# Shaping a minibinder against NhaP2

A leucine on one of the target's helices meets several binder side chains at once, in a site built from helices, strands and loops. The target is the Pseudomonas K(+)/H(+) antiporter NhaP2, possibly just one domain of it, and the binder is a 67-residue helical miniprotein. All structures and effects on binding here are computed, and none has been tested experimentally.

Target: MFSQAPQRGLDLRFFGDFVLEGDAQLGAVSALYGLKLEGIDPDMPLSRFITQKVGGAPVVGDQVEWNNTIWTVAVMDGNKIGKVGVRFPEGSRPGPGLFL

Starting binder: SAEEAVERRIAAVEERVRRYGSEESERRFRRLKRLYYRAVRRGEVSEQKLAQLVRSILDNFERELAQ

Folding the sequences together gives this model.
Amino acid sequence: MFSQAPQRGLDLRFFGDFVLEGDAQLGAVSALYGLKLEGIDPDMPLSRFITQKVGGAPVVGDQVEWNNTIWTVAVMDGNKIGKVGVRFPEGSRPGPGLFL
Amino acid sequence: SAEEAVERRIAAVEERVRRYGSEESERRFRRLKRLYYRAVRRGEVSEQKLAQLVRSILDNFERELAQ
């Protein structure tokens, strides 16, 4: 797990298959990747959702598991998560291990 | 429309990925394209919110290719 902040030119793919903005709305993220969103405000920013899951001040490299998918803090923007890496979402294939 | 703009953008970025991207970038892009059209078909999120999200992901693909 990485502890240093990303620098200019750093390959953000290192944090996942896709990199999402922290201000992306959880409802849209869930719809795109085919994830279950139960009882959670669909307008909640991804940054706030991941921060809540971390349970403290997030740092680059922090990971949470949600919907059988790994979400990694890729970039901090001040005290907020600026970008989030997503690993192995397979929205088009129902099957073991690769779909969530 | 927001959908038409995103689809034009997908086509443009797809061409750059095919031309300049790695095999891995092509696989990731095909997956994004598949996810987008499925989400459009299912209609569970507004076109504008989906378009905003996908545009930001496409921006990240373009930044990868520029490196």
């Amino acid at each position: 797990m990485f502890s240093q902040a990303p620098q200019r030119g750093l390959d953000l793919r290192f944090f996942g298959d896709f990199v999402l903005e922290g201000d992306a709305q959880l409802g849209a993220v869930s719809a795109l990747y085919g994830l279950k969103l139960e009882g959670i405000d669909p307008d909640m920013p991804l940054s706030r959702f991941i921060t809540q899951k971390v349970g403290g001040a997030p740092v680059v490299g922090d990971q949470v598991e949600w919907n059988n998918t790994i979400w990694t803090v890729a970039v901090m923007d001040g005290n907020k998560i600026g970008k989030v890496g997503v690993r192995f979402p397979e929205g088009s294939r129902p099957g073991p291990g690769l779909f969530l | 429309s927001a959908e038409e703009a995103v689809e034009r953008r997908i086509a443009a970025v797809e061409e750059r990925v095919r031309r300049y991207g790695s095999e891995e970038s092509e696989r990731r892009f095909r997956r994004l394209k598949r996810l987008y059209y499925r989400a459009v078909r299912r209609g569970e999120v507004s076109e504008q919110k989906l378009a905003q999200l996908v545009r930001s992901i496409l921006d990240n693909f373009e930044r990868e290719l520029a490196q």

Each step mutates the incumbent, the best binder so far, and is compared with it.

## Step 1: Ala39Val

Q: Is binding gained or reduced with Ala39Val?

A: Greatly reduced, by prediction. Ala39, on the binder's helix 2, just grazes target Ala31 and Leu32. With valine, no reliable complex emerges, suggesting little room for a branched side chain.

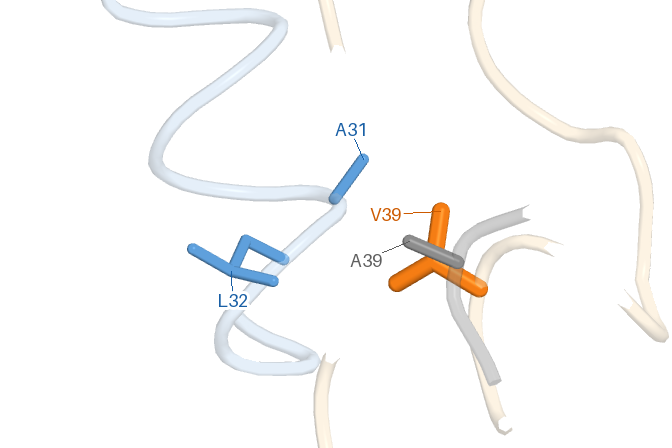
Ala39Val beside target Ala31 and Leu32, with the old side chain gray, the new one orange and target residues blue. These views use one predicted model apiece and draw its polar contacts as dashes; the text goes by what most predictions agree on, which may be fewer bonds.

## Step 2: Ala39Leu

Q: What does Ala39Leu do to binding?

A: It severely impairs predicted binding. Leucine branches farther from the backbone than valine, yet the model again finds no convincing arrangement. Size is the likely problem for both.

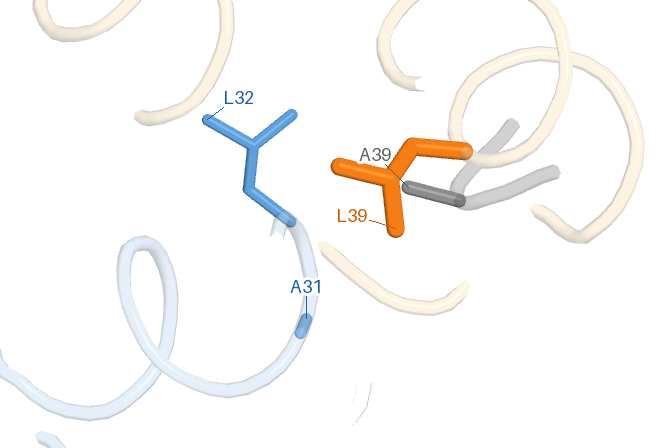
Ala39Leu beside target Ala31 and Leu32.

## Step 3: Leu35Ile

Q: Should I expect Leu35Ile to leave binding intact, or change it?

A: Expect a large change for the worse. Both side chains on helix 2 rest against target Leu32 and Tyr33, and binder Ala39 even moves closer to that leucine. The contacts do not explain the loss, though isoleucine's branch near the backbone may fit poorly.

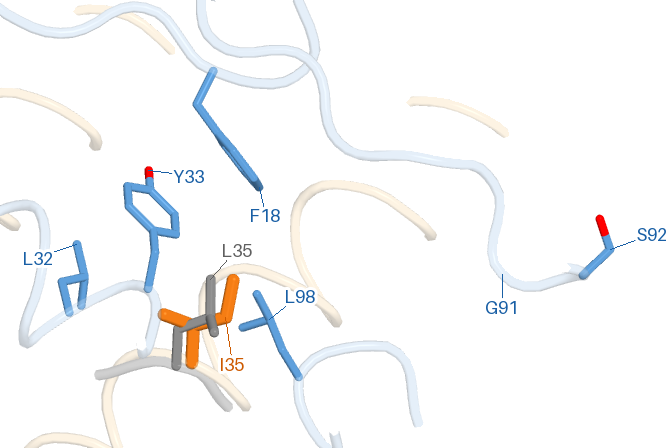
Leu35Ile near target Phe18, Leu32 and Tyr33.

## Step 4: Arg34Asn+Asn60Met

Q: Does Arg34Asn+Asn60Met improve recognition of the target?

A: No, predicted recognition worsens sharply. On helix 2, position 34 loses its faint contact with target Ser92. On helix 3, Asn60 hydrogen-bonds to the backbone of target Val19, whereas methionine merely leans against Val19 and Lys83. Either mutation could be responsible.

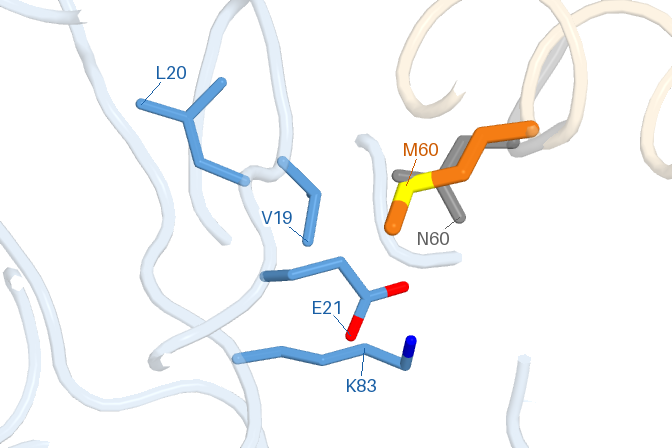
Asn60Met near target Val19, Glu21 and Lys83.

## Step 5: Leu35Met+Glu44Lys

Q: Is binding gained or reduced with Leu35Met+Glu44Lys?

A: Reduced, in the model. Methionine keeps leucine's partners and also reaches target Phe18 and Phe88, while binder Asn60 gains a hydrogen bond to target Lys83. Loop position 44 has no lasting target contact with either charge. The added contacts do not explain the decline, and neither mutation is isolated.

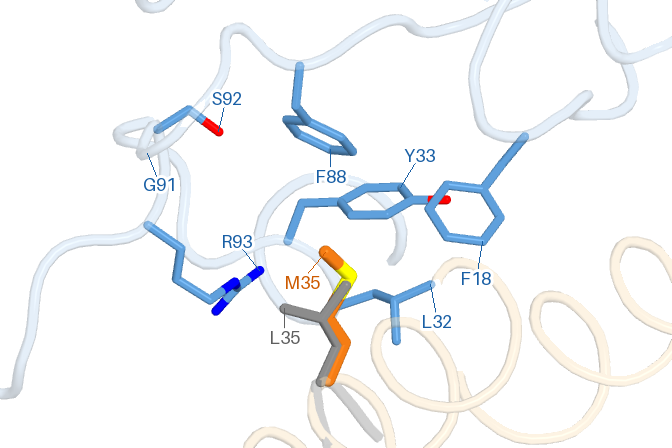
Leu35Met among target Phe18, Leu32, Tyr33 and Phe88.

## Step 6: Tyr36Asn+Ile57Ser

Q: What does Tyr36Asn+Ile57Ser do to binding?

A: It badly impairs computed binding, leaving no credible pose. Tyr36 on helix 2 brushes target Leu32, and Ile57 on helix 3 sits against target Leu20. Two smaller polar residues may leave this hydrophobic surface underfilled or weaken the binder's own core.

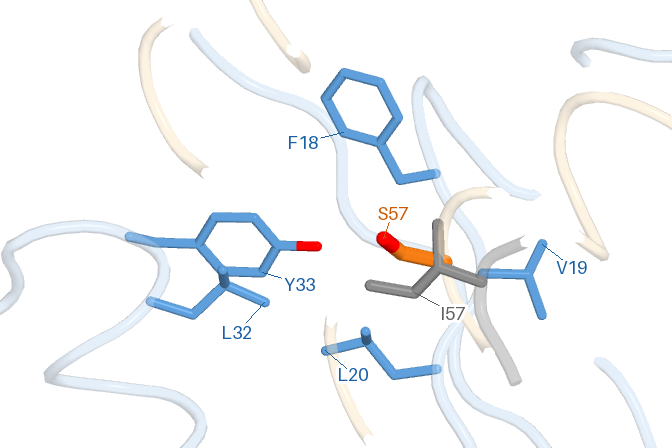
Ile57Ser near target Phe18, Leu20 and Tyr33.

## Step 7: Asn60Met

Q: Should I expect Asn60Met alone to leave binding intact, or change it?

A: Expect a change for the worse. Methionine touches target Val19 but cannot replace asparagine's hydrogen bond to its backbone, the probable cost. The drop is smaller than in step 4, suggesting that Arg34Asn also contributed there.

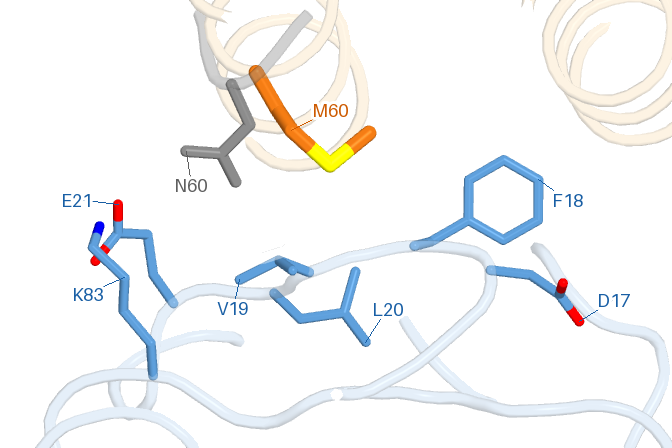
Asn60Met near target Val19, Glu21 and Lys83.

## Step 8: Arg42Tyr

Q: Does Arg42Tyr improve recognition of the target?

A: No, modelled recognition worsens. Arg42 on helix 2 skims target Gly34. Tyrosine reaches target Pro96 instead, while binder Phe61 loses target Phe18. A peripheral contact may be poor compensation for a central one.

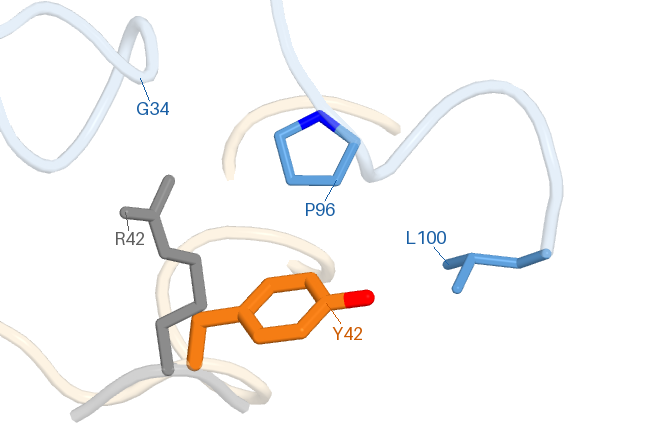
Arg42Tyr near target Gly34, Pro96 and Leu100.

## Step 9: Arg28His

Q: Is binding gained or reduced with Arg28His?

A: Neither; predicted binding is about the same, so the incumbent stays. Arg28 on helix 2 hydrogen-bonds to the backbone of target Asp17 and lies against the like-charged target Arg13. Histidine leaves Arg13 but still hydrogen-bonds to Asp17, which may suffice. Elsewhere, binder Asn60 bonds to target Lys83, and binder Glu64 nears the like-charged target Asp11.

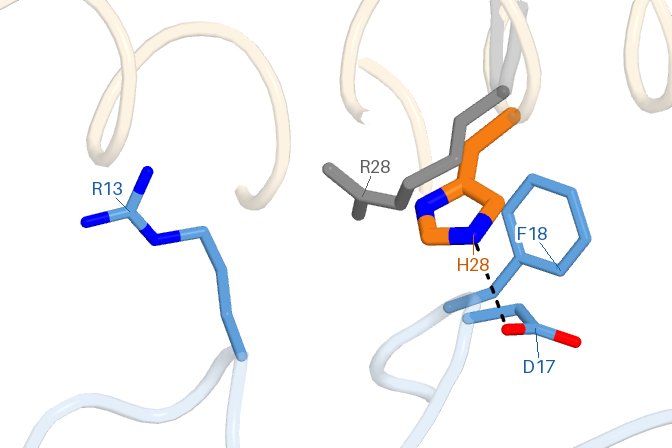
Arg28His near target Arg13, Asp17 and Phe18.

## Step 10: Val45Thr+Ser56Gly

Q: What does Val45Thr+Ser56Gly do to binding?

A: It enhances predicted binding, and this design becomes the incumbent. Loop residue Thr45 keeps valine's contacts with target Ala28 and Ala31. Gly56 on helix 3 grazes target Val19 as well as serine's neighbour, target Glu21. Binder Ala39 now meets target Leu32, binder Leu53 reaches target Leu20, and binder Asn60 hydrogen-bonds to Glu21. Removing a side chain may let the helix settle closer, but the two mutations are not separated here.

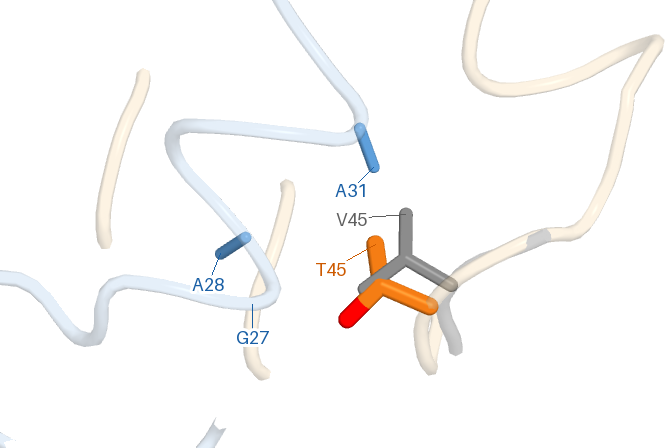
Val45Thr beside target Gly27, Ala28 and Ala31.

## Step 11: Arg28Leu

Q: Should I expect Arg28Leu to leave binding intact, or change it?

A: Expect it to be far worse. Leucine holds no target contact, and the pose shifts. Binder Arg31 loses target Phe88, binder Leu32 loses target Phe18, and binder Arg38 loses its hydrogen bond to the backbone of target Leu32. Arginine and histidine can both hydrogen-bond to target Asp17, so that link probably anchors helix 2.

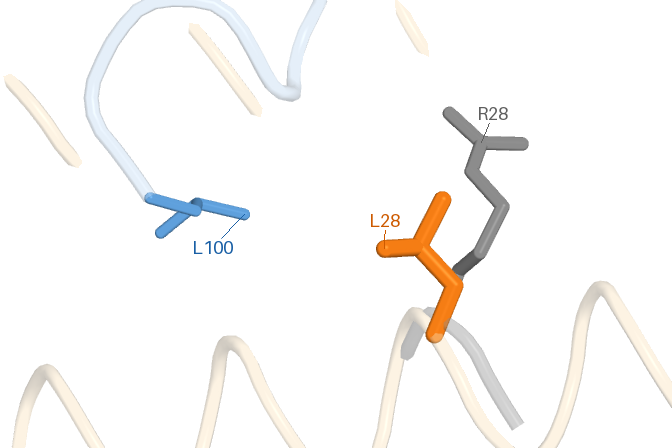
Arg28Leu with target Leu100, the old binder overlaid on the new pose.

## Step 12: Arg38Glu+Leu53Tyr

Q: Does Arg38Glu+Leu53Tyr improve recognition of the target?

A: No, predicted recognition falls steeply, with no dependable pose. Glutamate on helix 2 cannot donate arginine's hydrogen bond to the target backbone. Leu53 on helix 3 nestles among target Leu20, Ala28, Val29 and Leu32, where tyrosine may be too bulky. Either could do the damage.

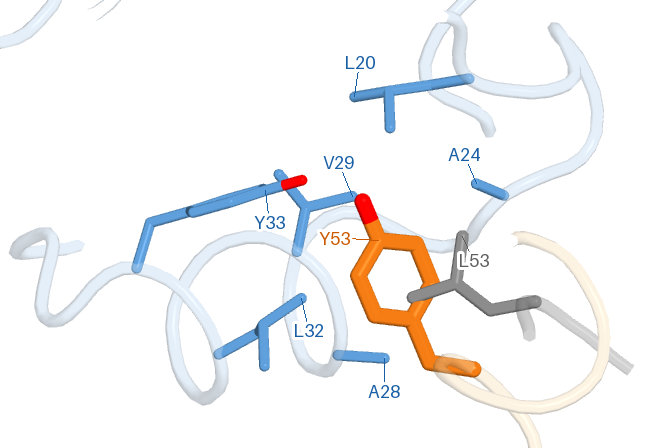
Leu53Tyr among target Leu20, Ala28, Val29 and Leu32.

## Step 13: Glu44Ala

Q: Is binding gained or reduced with Glu44Ala?

A: Neither; computed binding hardly changes, and the incumbent stays. Alanine in the loop firms up a faint contact with target Ala31, and binder Asn60 touches target Lys83, but binder Arg38 loses its backbone hydrogen bond. The acidic side chain seems dispensable.

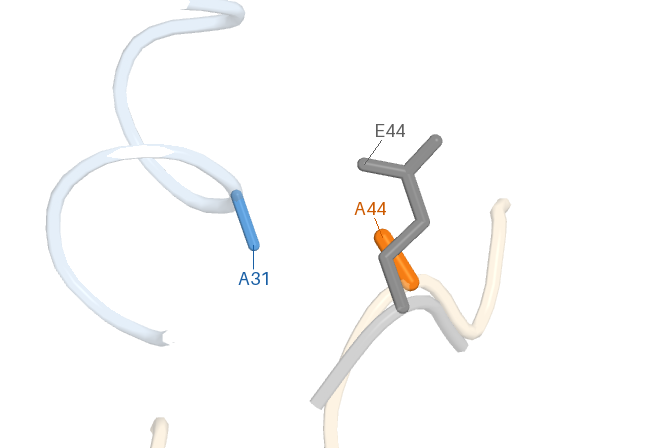
Glu44Ala beside target Ala31.

## Step 14: Lys49Leu

Q: What does Lys49Leu do to binding?

A: It enhances modelled binding and is carried forward. On helix 3, leucine keeps lysine's contact with target Gln25 but gives up a salt bridge to target Asp43. Binder Asn60 gains target Lys83, while binder Arg28 and Phe61 lose contact with target Arg13 and Phe18, respectively. These changes offer no clear explanation, though an exposed salt bridge is often worth little and leucine suits a helix.

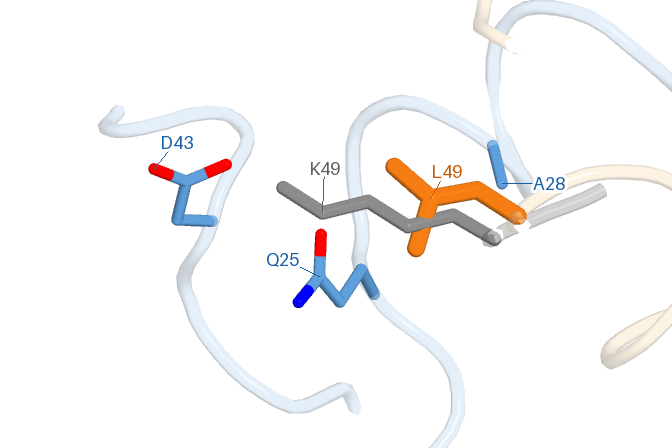
Lys49Leu near target Gln25, Ala28 and Asp43.

## Step 15: Ile57His

Q: Should I expect Ile57His to leave binding intact, or change it?

A: Expect a change for the better, giving a new incumbent. Ile57 lies against target Phe18 and Leu20; histidine keeps Phe18 and hydrogen-bonds to target Tyr33. The pose shifts, bringing binder Arg28 against target Asp17 and binder Phe61 back to Phe18. Binder Leu35 and Arg38 let go of target Leu32, and binder Leu53 leaves Leu20. Histidine probably succeeds by offering a polar partner while retaining bulk that the serine of step 6 lacks.

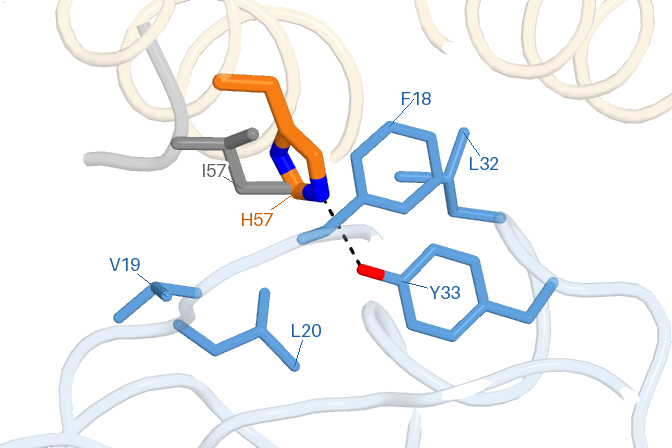
Ile57His near target Phe18, Leu20 and Tyr33.

## Step 16: Leu53Tyr+Asn60Tyr

Q: Does Leu53Tyr+Asn60Tyr improve recognition of the target?

A: No, predicted recognition is much worse. Tyr53 reaches target Ala24 and the backbone of Gln25 but loses target Leu32, as does binder Ala39. Tyr60 trades the hydrogen bond to target Val19's backbone for bonds to target Glu21 and Lys83. Despite new contacts elsewhere, the rings may displace better-placed interactions. Both designs containing Tyr53 fare badly, but neither isolates it.

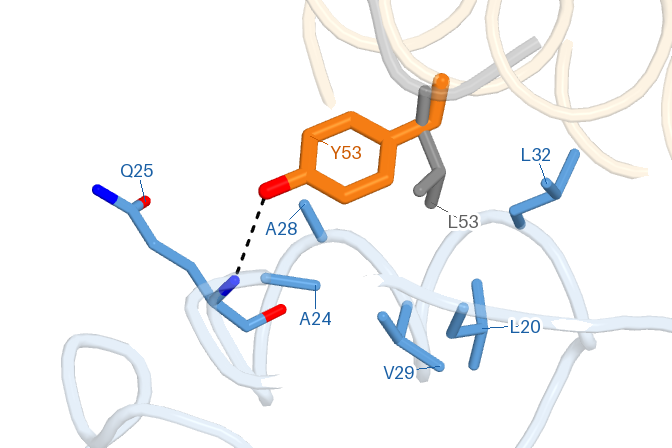
Leu53Tyr among target Ala24, Gln25, Ala28, Val29 and Leu32.

## Step 17: Thr45Val

Q: Is binding gained or reduced with Thr45Val?

A: Neither; predicted binding is essentially unchanged, so threonine stays. Valine touches target Ala28 as well as threonine's partner, Ala31. The hydroxyl seems unimportant, hinting that Ser56Gly drove step 10, although the surrounding design has since changed.

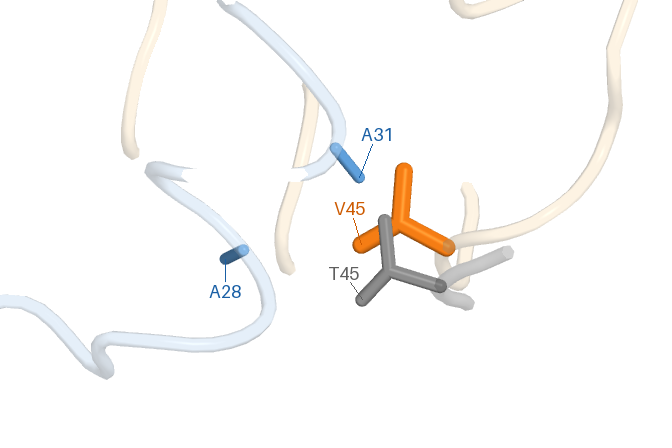
Thr45Val beside target Ala28 and Ala31.

## The resulting binder

The best design comes from step 15 and carries Val45Thr+Lys49Leu+Ser56Gly+Ile57His. Its interface is confidently modelled, and it is predicted to bind far better than the start.

Final binder: SAEEAVERRIAAVEERVRRYGSEESERRFRRLKRLYYRAVRRGETSEQLLAQLVRGHLDNFERELAQ

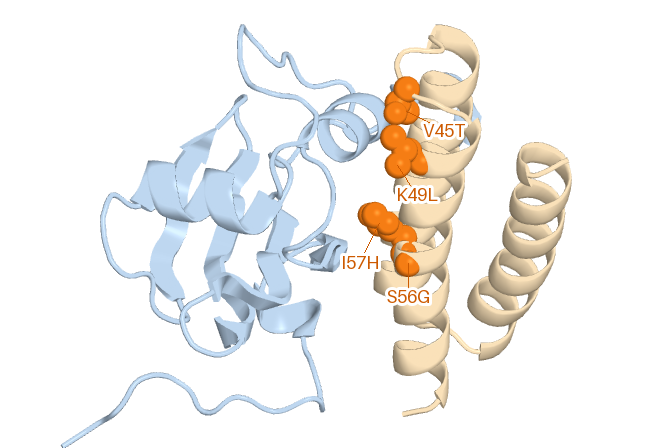
The final complex, with the target pale blue, the binder pale orange and the side chains that differ from the start as orange spheres.

## What this target wants

The predictions favor a close hydrophobic fit around target Leu32, supplied by binder Ala39, Leu50, Leu53 and Val54, with binder Leu35 against target Tyr33. Target Phe18 forms a second centre, covered by binder Arg31, Leu32, His57 and Phe61.

They also favor well-placed polar groups: arginine or histidine at binder position 28 for target Asp17, histidine at 57 for target Tyr33, and asparagine at 60 for the backbone of target Val19. Binder Glu64 pairs with target Arg13, though no step tests it. Leucine is preferred over lysine at binder position 49, glycine is probably helpful at 56, and 45 accepts threonine or valine.

The predictions argue against enlarging binder Ala39, and against isoleucine at 35, leucine at 28, tyrosine at 42 and methionine at 60. Tyrosine at 53 is suspect too. On this surface, extra contacts seem to count for less than side chains that fit the space.